# Tuning a minibinder for a bacteriophage CI repressor helix-turn-helix protein

The target is a bacteriophage CI repressor helix-turn-helix domain-containing protein from Pseudomonadota.

Target sequence: MAKINWKKERGTSMRHAMELCIRFAKDTHNLSVDQIADLMGEASHFTLYKWLESGRMPAIKIRPFEHACRCDYVTYYLACSANKLVINMPTGRKSQHKELNELSIFSHTVIAQLINFWEGKEEQDTVIQSITLLIEDLAHQRGNVAKQQQPELNLEAAE

Starting binder: DDDDDEDDDELKRKAFRLYVIFRVFGSTPELKKKFEKVYEKFKKRFGDDDDKMKLFKKIMAAIQ

Folding the sequences together gives this model.
Amino acid sequence: MAKINWKKERGTSMRHAMELCIRFAKDTHNLSVDQIADLMGEASHFTLYKWLESGRMPAIKIRPFEHACRCDYVTYYLACSANKLVINMPTGRKSQHKELNELSIFSHTVIAQLINFWEGKEEQDTVIQSITLLIEDLAHQRGNVAKQQQPELNLEAAE
Amino acid sequence: DDDDDEDDDELKRKAFRLYVIFRVFGSTPELKKKFEKVYEKFKKRFGDDDDKMKLFKKIMAAIQ
Repeated sequence: MAKINWKKERGTSMRHAMELCIRFAKDTHNLSVDQIADLMGEASHFTLYKWLESGRMPAIKIRPFEHACRCDYVTYYLACSANKLVINMPTGRKSQHKELNELSIFSHTVIAQLINFWEGKEEQDTVIQSITLLIEDLAHQRGNVAKQQQPELNLEAAE
Repeated sequence: DDDDDEDDDELKRKAFRLYVIFRVFGSTPELKKKFEKVYEKFKKRFGDDDDKMKLFKKIMAAIQ
């Protein structure tokens, strides 16, 4: 089966990462390159085609481009090139003791799953997905801790 | 009405976490109870959509 696994695809160059964004937008959202250029606010669609050919997109255009394509392959490429990992920042939810207990259980379970993987008893894709979920769960708790130290004021909401 | 706090992805993440626990530790009464809670939430939301319920039904059968 020669189907693209968009969760596993990663760009190997700036040009490749931009191409993955275009292919994702076409395959998943039925968007053409011309439509992407329109969504970016580019007056000339030729400009986007030049960037795609050269792999030389202005840095300020990267986020508009990814927003129009609704994916993050350029961001992933830049971060991975700097030896960084990109994770999704979960939206705020109410923090519960039940969540912390479940997080503790899941953390130890993933460690046991890793042991099973190295013993040949677990699949690579399942382990990677489990680790990714655990990282996102921890990022959620990190966000909850950061919110406890809210120095800024949101006084506009009081009217 | 959009009063639900959890989106579809969050429910799927909960189900997958329980599935991982099953794969490591096997089925227990506690695991079955927790998965049934997640399954009932998803069934309430999508009960007649066979495609969306397919993964959850497979996991439920495996945990038995």

All structures and shifts in binding described here are computed predictions, unchecked by experiment.

## 1. How does I21F/F42Y/K43E compare with the start?

Result: The variant is predicted to bind better and becomes the baseline. The starting binder cannot be placed reliably on the target, but now F21, in the binder's first helix, rests against target I105 and T109. Y42 and E43, in the second helix, make no lasting contact. The larger hydrophobic face of phenylalanine is the likeliest contributor, though the changes arrive together.

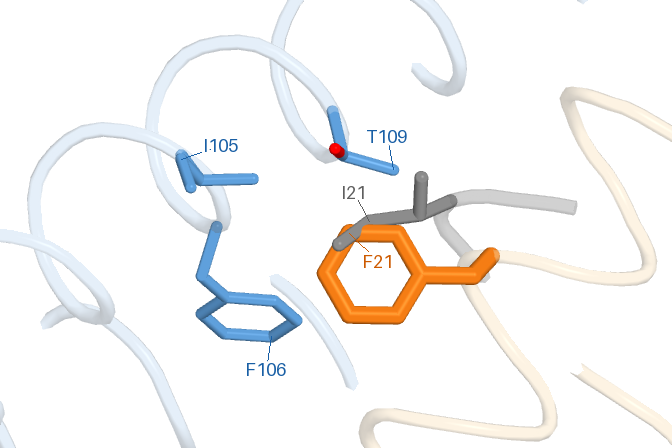
I21F beside target I105, F106 and T109, with the old side chain gray, the new one orange and target residues blue. These views use one predicted model apiece and draw its polar contacts as dashes; some don't hold up in repeat predictions, and the text doesn't count them.

## 2. What does E10W/R17L do?

Result: Predicted binding is far weaker, and the baseline stays. In the first helix, E10 only grazes target R93, whereas R17 lies against target F106 and forms a salt bridge with D137. Leucine keeps hydrophobic bulk but cannot pair with an acid. That may be why the variant has no dependable binding position, although the tryptophan could also interfere.

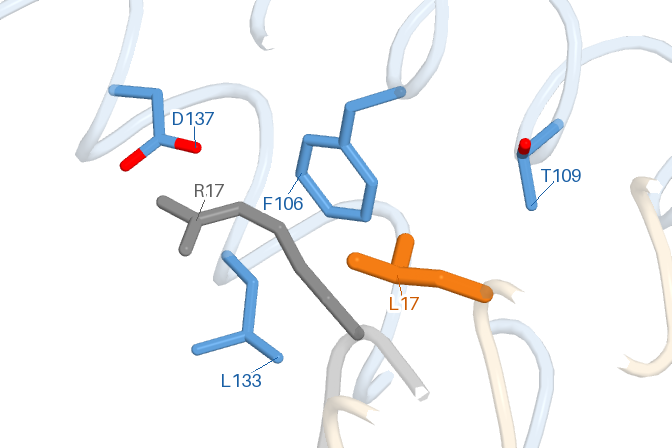
R17L with target F106, T109, L133 and D137.

## 3. What comes of D7N/V20T?

Result: This pair is expected to enhance affinity and is carried forward. Threonine is about the size of valine, so T20 keeps the contact with target F106, while its hydroxyl adds a hydrogen bond to target S130. In the binder's opening loop, N7 gives up the hydrogen bond that D7 made to target T91. The gain therefore seems to come from position 20.

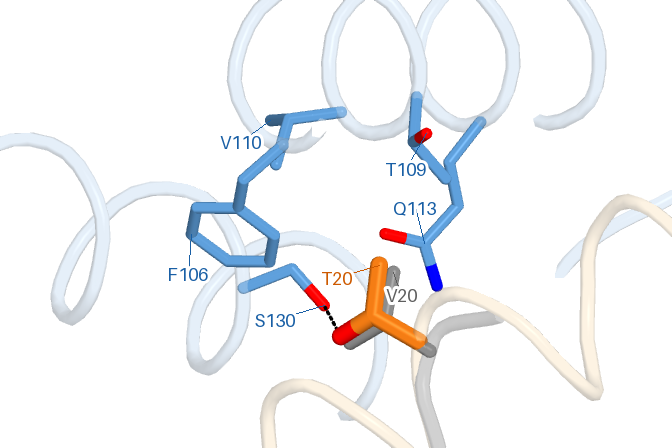
V20T among target F106, T109, V110, Q113 and S130.

## 4. How does E6D/E10D/V24T fare?

Result: It is predicted to be highly damaging and is dropped. In the baseline, E6 has no stable partner, E10 hydrogen-bonds to target T91, and V24, in the first helix, sits against target T109 and Q113. The variant's placement is uncertain. A shorter D10 may fall short of T91, or a hydroxyl at 24 may disturb a snug fit.

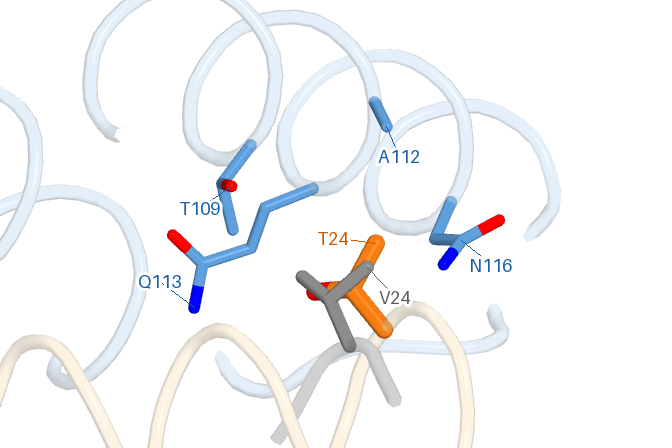
V24T near target T109, A112, Q113 and N116.

## 5. What is the effect of D5T/V24A?

Result: The design is predicted to bind much worse, so neither change is kept. Threonine removes the charge behind the salt bridge from loop residue D5 to target R93. Alanine removes the methyl groups that help V24 reach target T109 and Q113. Either loss could explain why no reliable complex emerges.

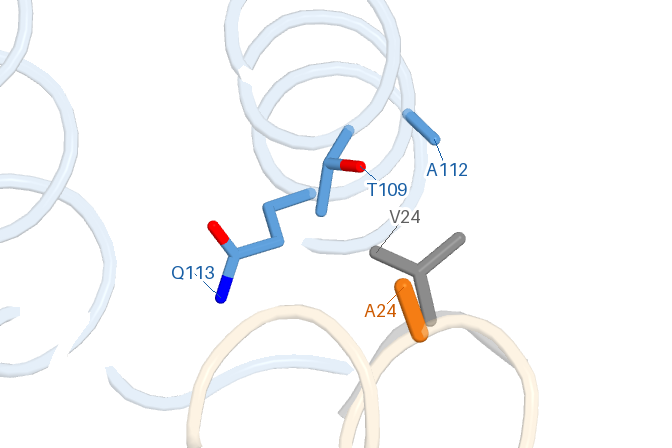
V24A facing target T109, A112 and Q113.

## 6. Where does Y19Q/K44A lead?

Result: Predicted binding is much weaker, and the baseline holds. Y19, in the first helix, merely brushes target T126, and K44, in the second, has no regular target partner. Such sparse contacts do not explain why the variant fails to settle on the target. An effect on the binder's own fold is possible.

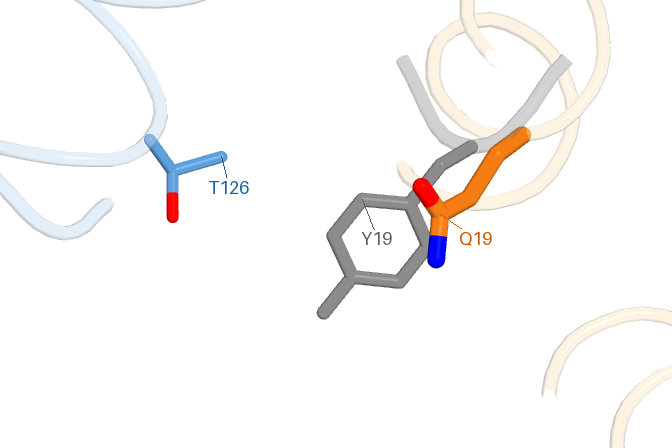
Y19Q next to target T126.

## 7. What happens with T20V/R23K?

Result: These changes are expected to reduce affinity sharply and are discarded. Returning to valine removes the hydroxyl that bonds to target S130. One helical turn along, R23 forms a salt bridge with target E122, which the shorter lysine may struggle to match. The complex becomes uncertain. Since V20 allowed a defined complex after round 1, the reversal alone is probably not the whole cause.

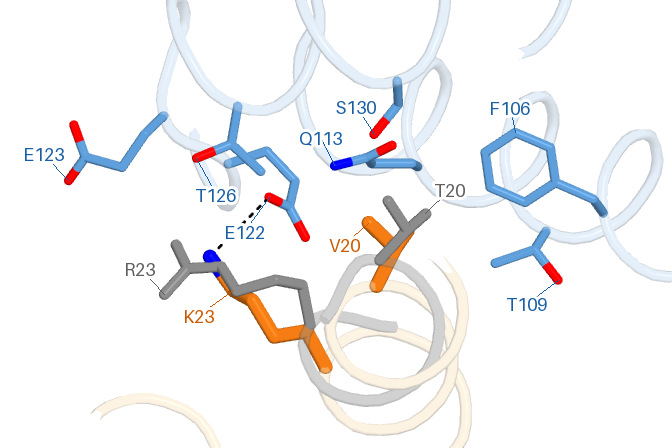
T20V/R23K with target F106, T109, Q113, E122, E123, T126 and S130.

## 8. How does the binder respond to D3E/V24I?

Result: It is predicted to bind far worse, with no clear docking position, and the baseline remains. Loop residue D3 forms a salt bridge with target R93, and V24 meets target T109 and Q113. Each replacement keeps the chemistry and adds one carbon. Together with rounds 4 and 5, this suggests that position 24 needs valine's shape and nonpolar character, although every test includes other changes.

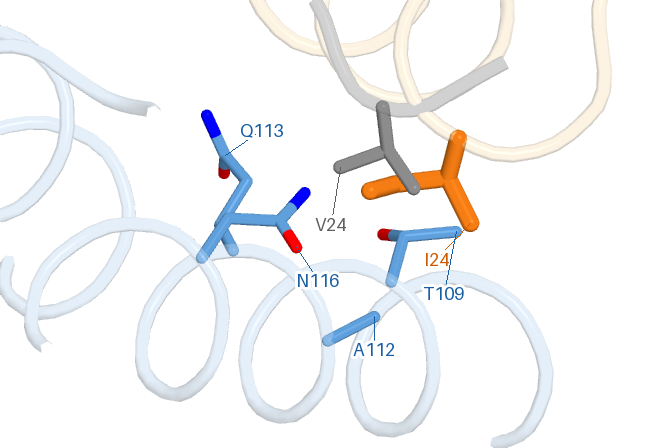
V24I alongside target T109, A112, Q113 and N116.

## 9. What follows from F16L/R17F?

Result: The pair is predicted to be severely damaging and is set aside. In the baseline's first helix, F16 leans on target Q129 and L133, while R17 touches F106 and pairs with D137. The variant cannot be positioned with any certainty. As in round 2, a nonpolar residue at 17 forfeits the salt bridge, a plausible shared cause.

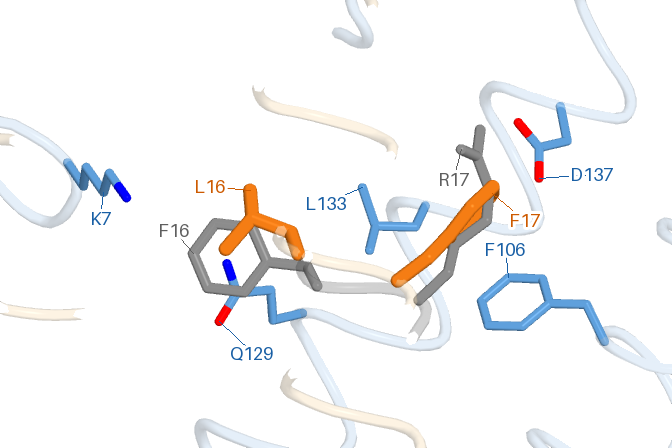
F16L/R17F laid onto the earlier design's pose, with target K7, F106, Q129, L133 and D137.

## 10. What does E6Y/F16K bring?

Result: Predicted binding is stronger, making this the new baseline. Position 6 has no persistent contact before or after, and K16 only skims target L133, where F16 engaged both Q129 and L133.

The gains lie elsewhere. Binder R13 acquires a hydrogen bond to the backbone of target L133 and a salt bridge with D137, and binder R23 settles against target T126. A salt bridge from binder D51 to target K3 disappears. Removing the phenyl ring may let the helix seat differently, but neither change is tested alone.

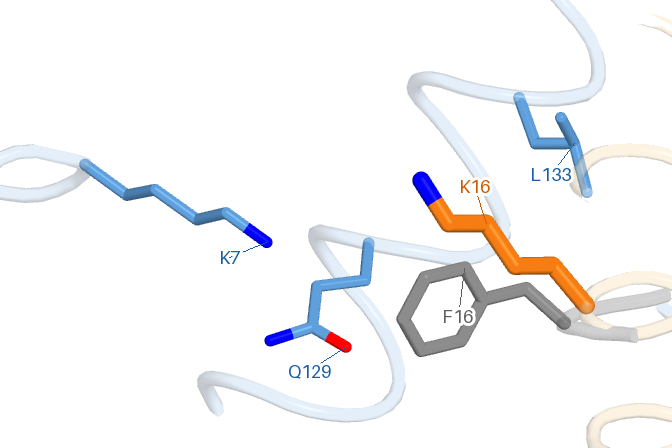
F16K near target K7, Q129 and L133.

## 11. What is the outcome of R17Q/V24A?

Result: The variant is expected to reduce affinity greatly and is not adopted. Q17 still touches target F106, but loses L133 and replaces the salt bridge to D137 with a hydrogen bond. A24 retains target Q113 but loses T109. Binder F25 picks up target A112, while binder R13 leaves target P90. A neutral amide appears to be a poor substitute for arginine, though the smaller residue at 24 may share the cost.

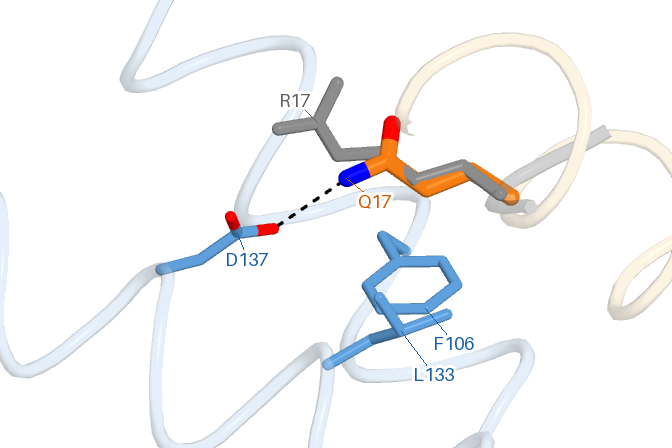
R17Q with target F106, L133 and D137.

## 12. How does F21E/R23M perform?

Result: It is predicted to bind worse, leaving the baseline in place. F21 covers target I105, F106 and T109, a largely nonpolar patch ill suited to a charge, and E21 only grazes I105 and T109. M23 stays against target T126 but cannot form a salt bridge with E122.

Binder R17 also loses contact with target L133, and T20 fits less closely against S130. New polar links from binder Y6, D9 and E10 to target E99, T91 and R93, respectively, apparently do not compensate.

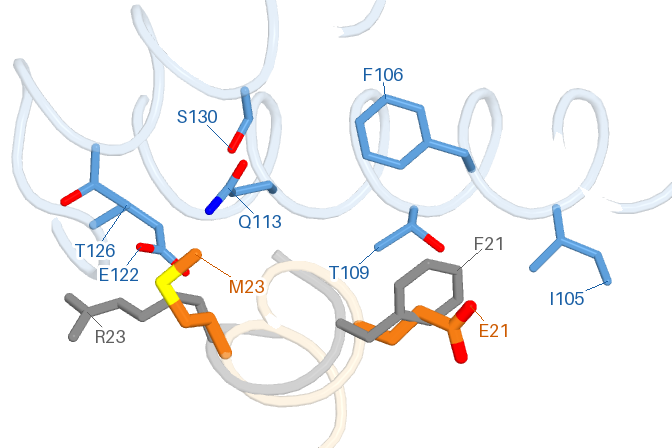
F21E/R23M among target I105, F106, T109, Q113, E122, T126 and S130.

## 13. What does D1T/R17V do to binding?

Result: Predicted binding is far weaker, and the changes are rejected. D1, at the binder's tip, hardly meets target Q96, whereas R17 spans target F106, L133 and D137. Short, uncharged valine is unlikely to cover all three, making it the likelier reason that the variant has no well-defined placement.

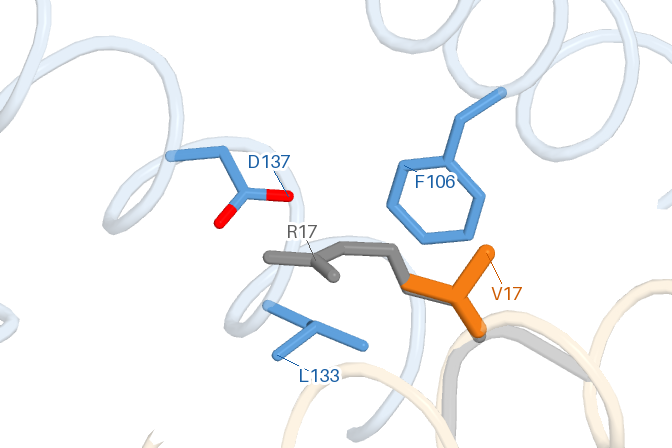
R17V overlaid on the earlier design's pose, with target F106, L133 and D137.

## 14. How does K16Q/F21I compare with the baseline?

Result: The design is predicted to bind much worse and is not kept. Q16 brushes target L133 just as K16 does, but I21 holds only T109, giving up I105 and F106. Binder T20 loses its hydrogen bond and close fit to target S130, and R17 loses target L133, although binder K14 gains a salt bridge with target E102. With rounds 1 and 12, this suggests that the broad ring at 21 helps seat the whole helix.

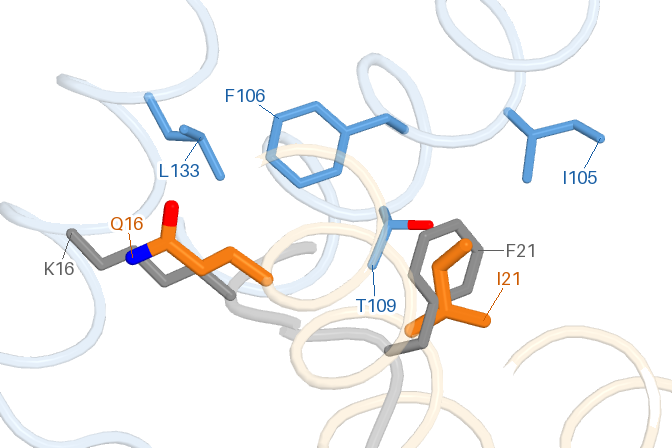
K16Q/F21I beside target I105, F106, T109 and L133.

## 15. What comes of E10I/R23K?

Result: This combination is expected to reduce affinity, so the baseline stands. Position 10 stays marginal, shifting from light contact with target G92 and R93 to T91 and G92. K23 only skims target Q113, E122 and T126, whereas R23 pairs with E122 and rests on T126. Positive charge alone seems insufficient here, and arginine's reach and broad guanidinium group probably matter.

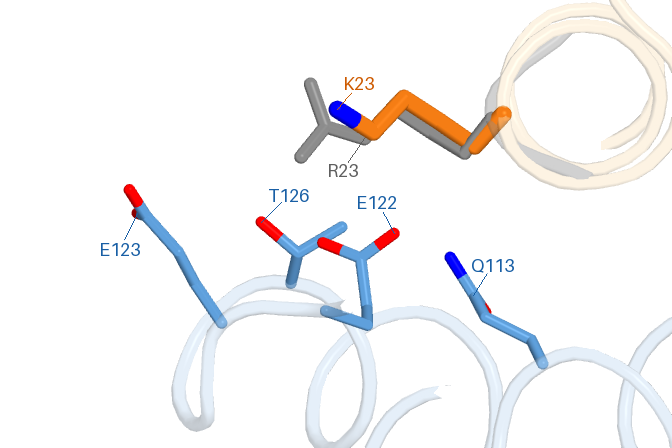
R23K facing target Q113, E122, E123 and T126.

## 16. What is the effect of Y6T/R13V?

Result: Predicted binding is weaker, and neither change carries forward. Position 6 has no consistent partner in either form. R13, in the first helix, touches target P90 and L133, hydrogen-bonds to the L133 backbone, and forms salt bridges with E136 and D137. V13 keeps only the nonpolar contact with L133, so the lost network is the probable cause.

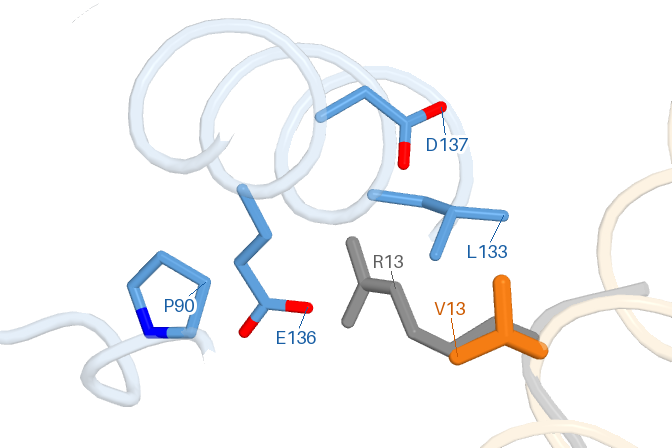
R13V with target P90, L133, E136 and D137.

## 17. How does D3Y/K57D fare?

Result: The pair is predicted to be advantageous and becomes the baseline. Neither position 3, in the opening loop, nor 57, in the third helix, keeps a target contact before or after. Elsewhere, binder D9 gains a hydrogen bond to target T91, and K16 moves closer against target L133. Any benefit appears indirect, and the contacts do not reveal which change supplies it.

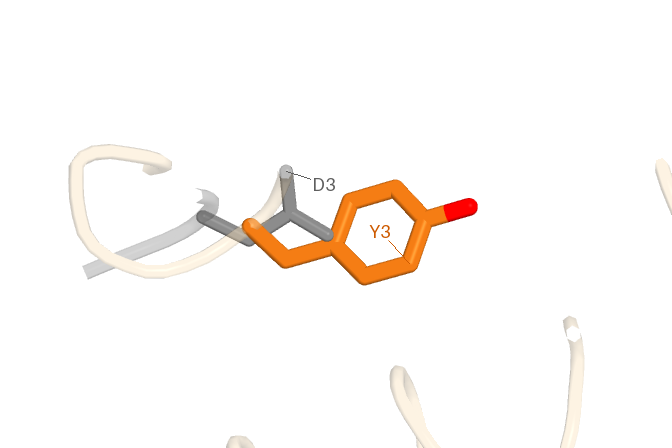
D3Y, with no target residue close enough to be drawn.

## 18. What happens with D2E/F25K?

Result: These changes are predicted to be tolerated, with binding about the same, and the baseline is retained. Loop residue D2 has no regular partner. The longer E2 forms a salt bridge with target K98 but also approaches the like charge of target E102. In the first helix, F25 lies against target T109, which K25 only grazes. These effects may cancel, or each may be small.

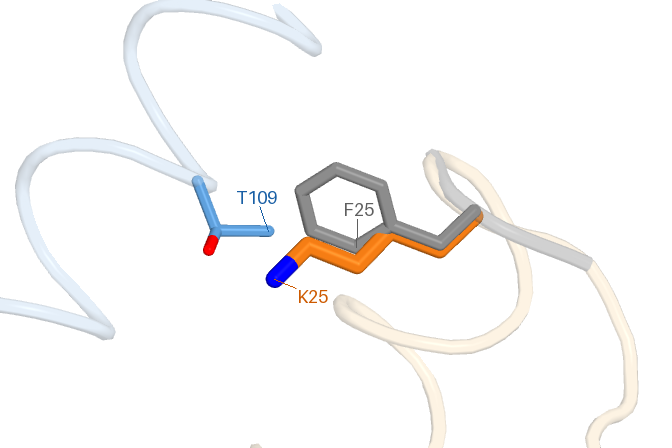
F25K next to target T109.

## 19. Where does R17A/V24R lead?

Result: The variant is predicted to bind far worse and is dropped. Alanine removes the side chain that reaches target F106, L133 and D137, while arginine puts a long, charged group where V24 fits against target T109 and Q113. No trustworthy complex results, and either change could be responsible.

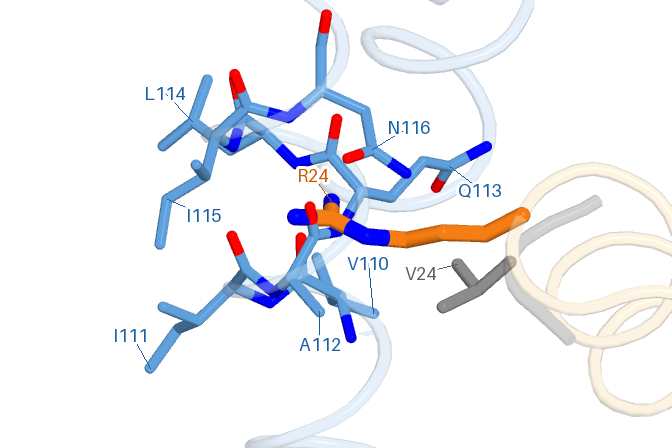
V24R laid onto the earlier design's pose, with target V110, I111, A112, Q113, L114, I115 and N116.

## What does this target want from a binder?

The best design comes from round 17 and carries D3Y/E6Y/D7N/F16K/V20T/I21F/F42Y/K43E/K57D. It is predicted to bind far better than the start, with a confidently modelled interface.

Final binder: DDYDDYNDDELKRKAKRLYTFFRVFGSTPELKKKFEKVYEKYEKRFGDDDDKMKLFDKIMAAIQ

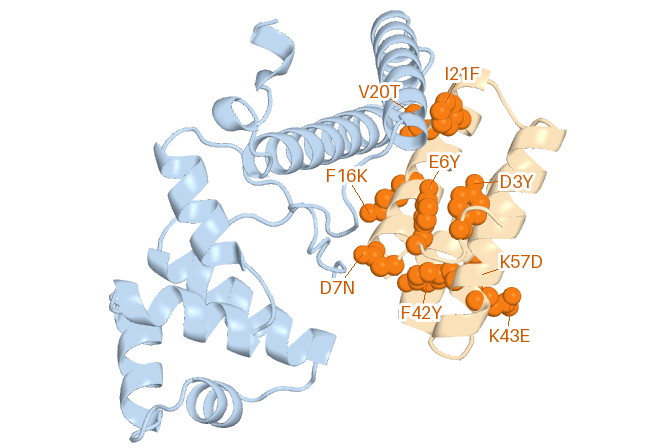
The whole final complex, with the target pale blue, the binder pale orange and side chains that differ from the start shown as orange spheres.

The predictions favor an interface carried by the binder's first helix. They favor arginine at 13 and 17, for the target's acidic E136/D137 patch and the nonpolar surface around L133, and at 23, for target E122 and T126. Between these charged anchors, they favor threonine at 20 to touch target F106 and bond to S130, phenylalanine at 21 to cover target I105, F106 and T109, and valine at 24 against target T109 and Q113.

In the final model, polar binder residues D5, N7, D9 and E10 hold the target's T91–R93 loop, and binder K14 pairs with target E102. Positions 16 and 25 appear more forgiving, each accepting lysine in place of phenylalanine.

The predictions argue against uncharged residues at 13 or 17, lysine or methionine at 23, isoleucine or glutamate at 21, and a smaller, larger or more polar side chain at 24. Each of these preferences is inferred from changes made in combination.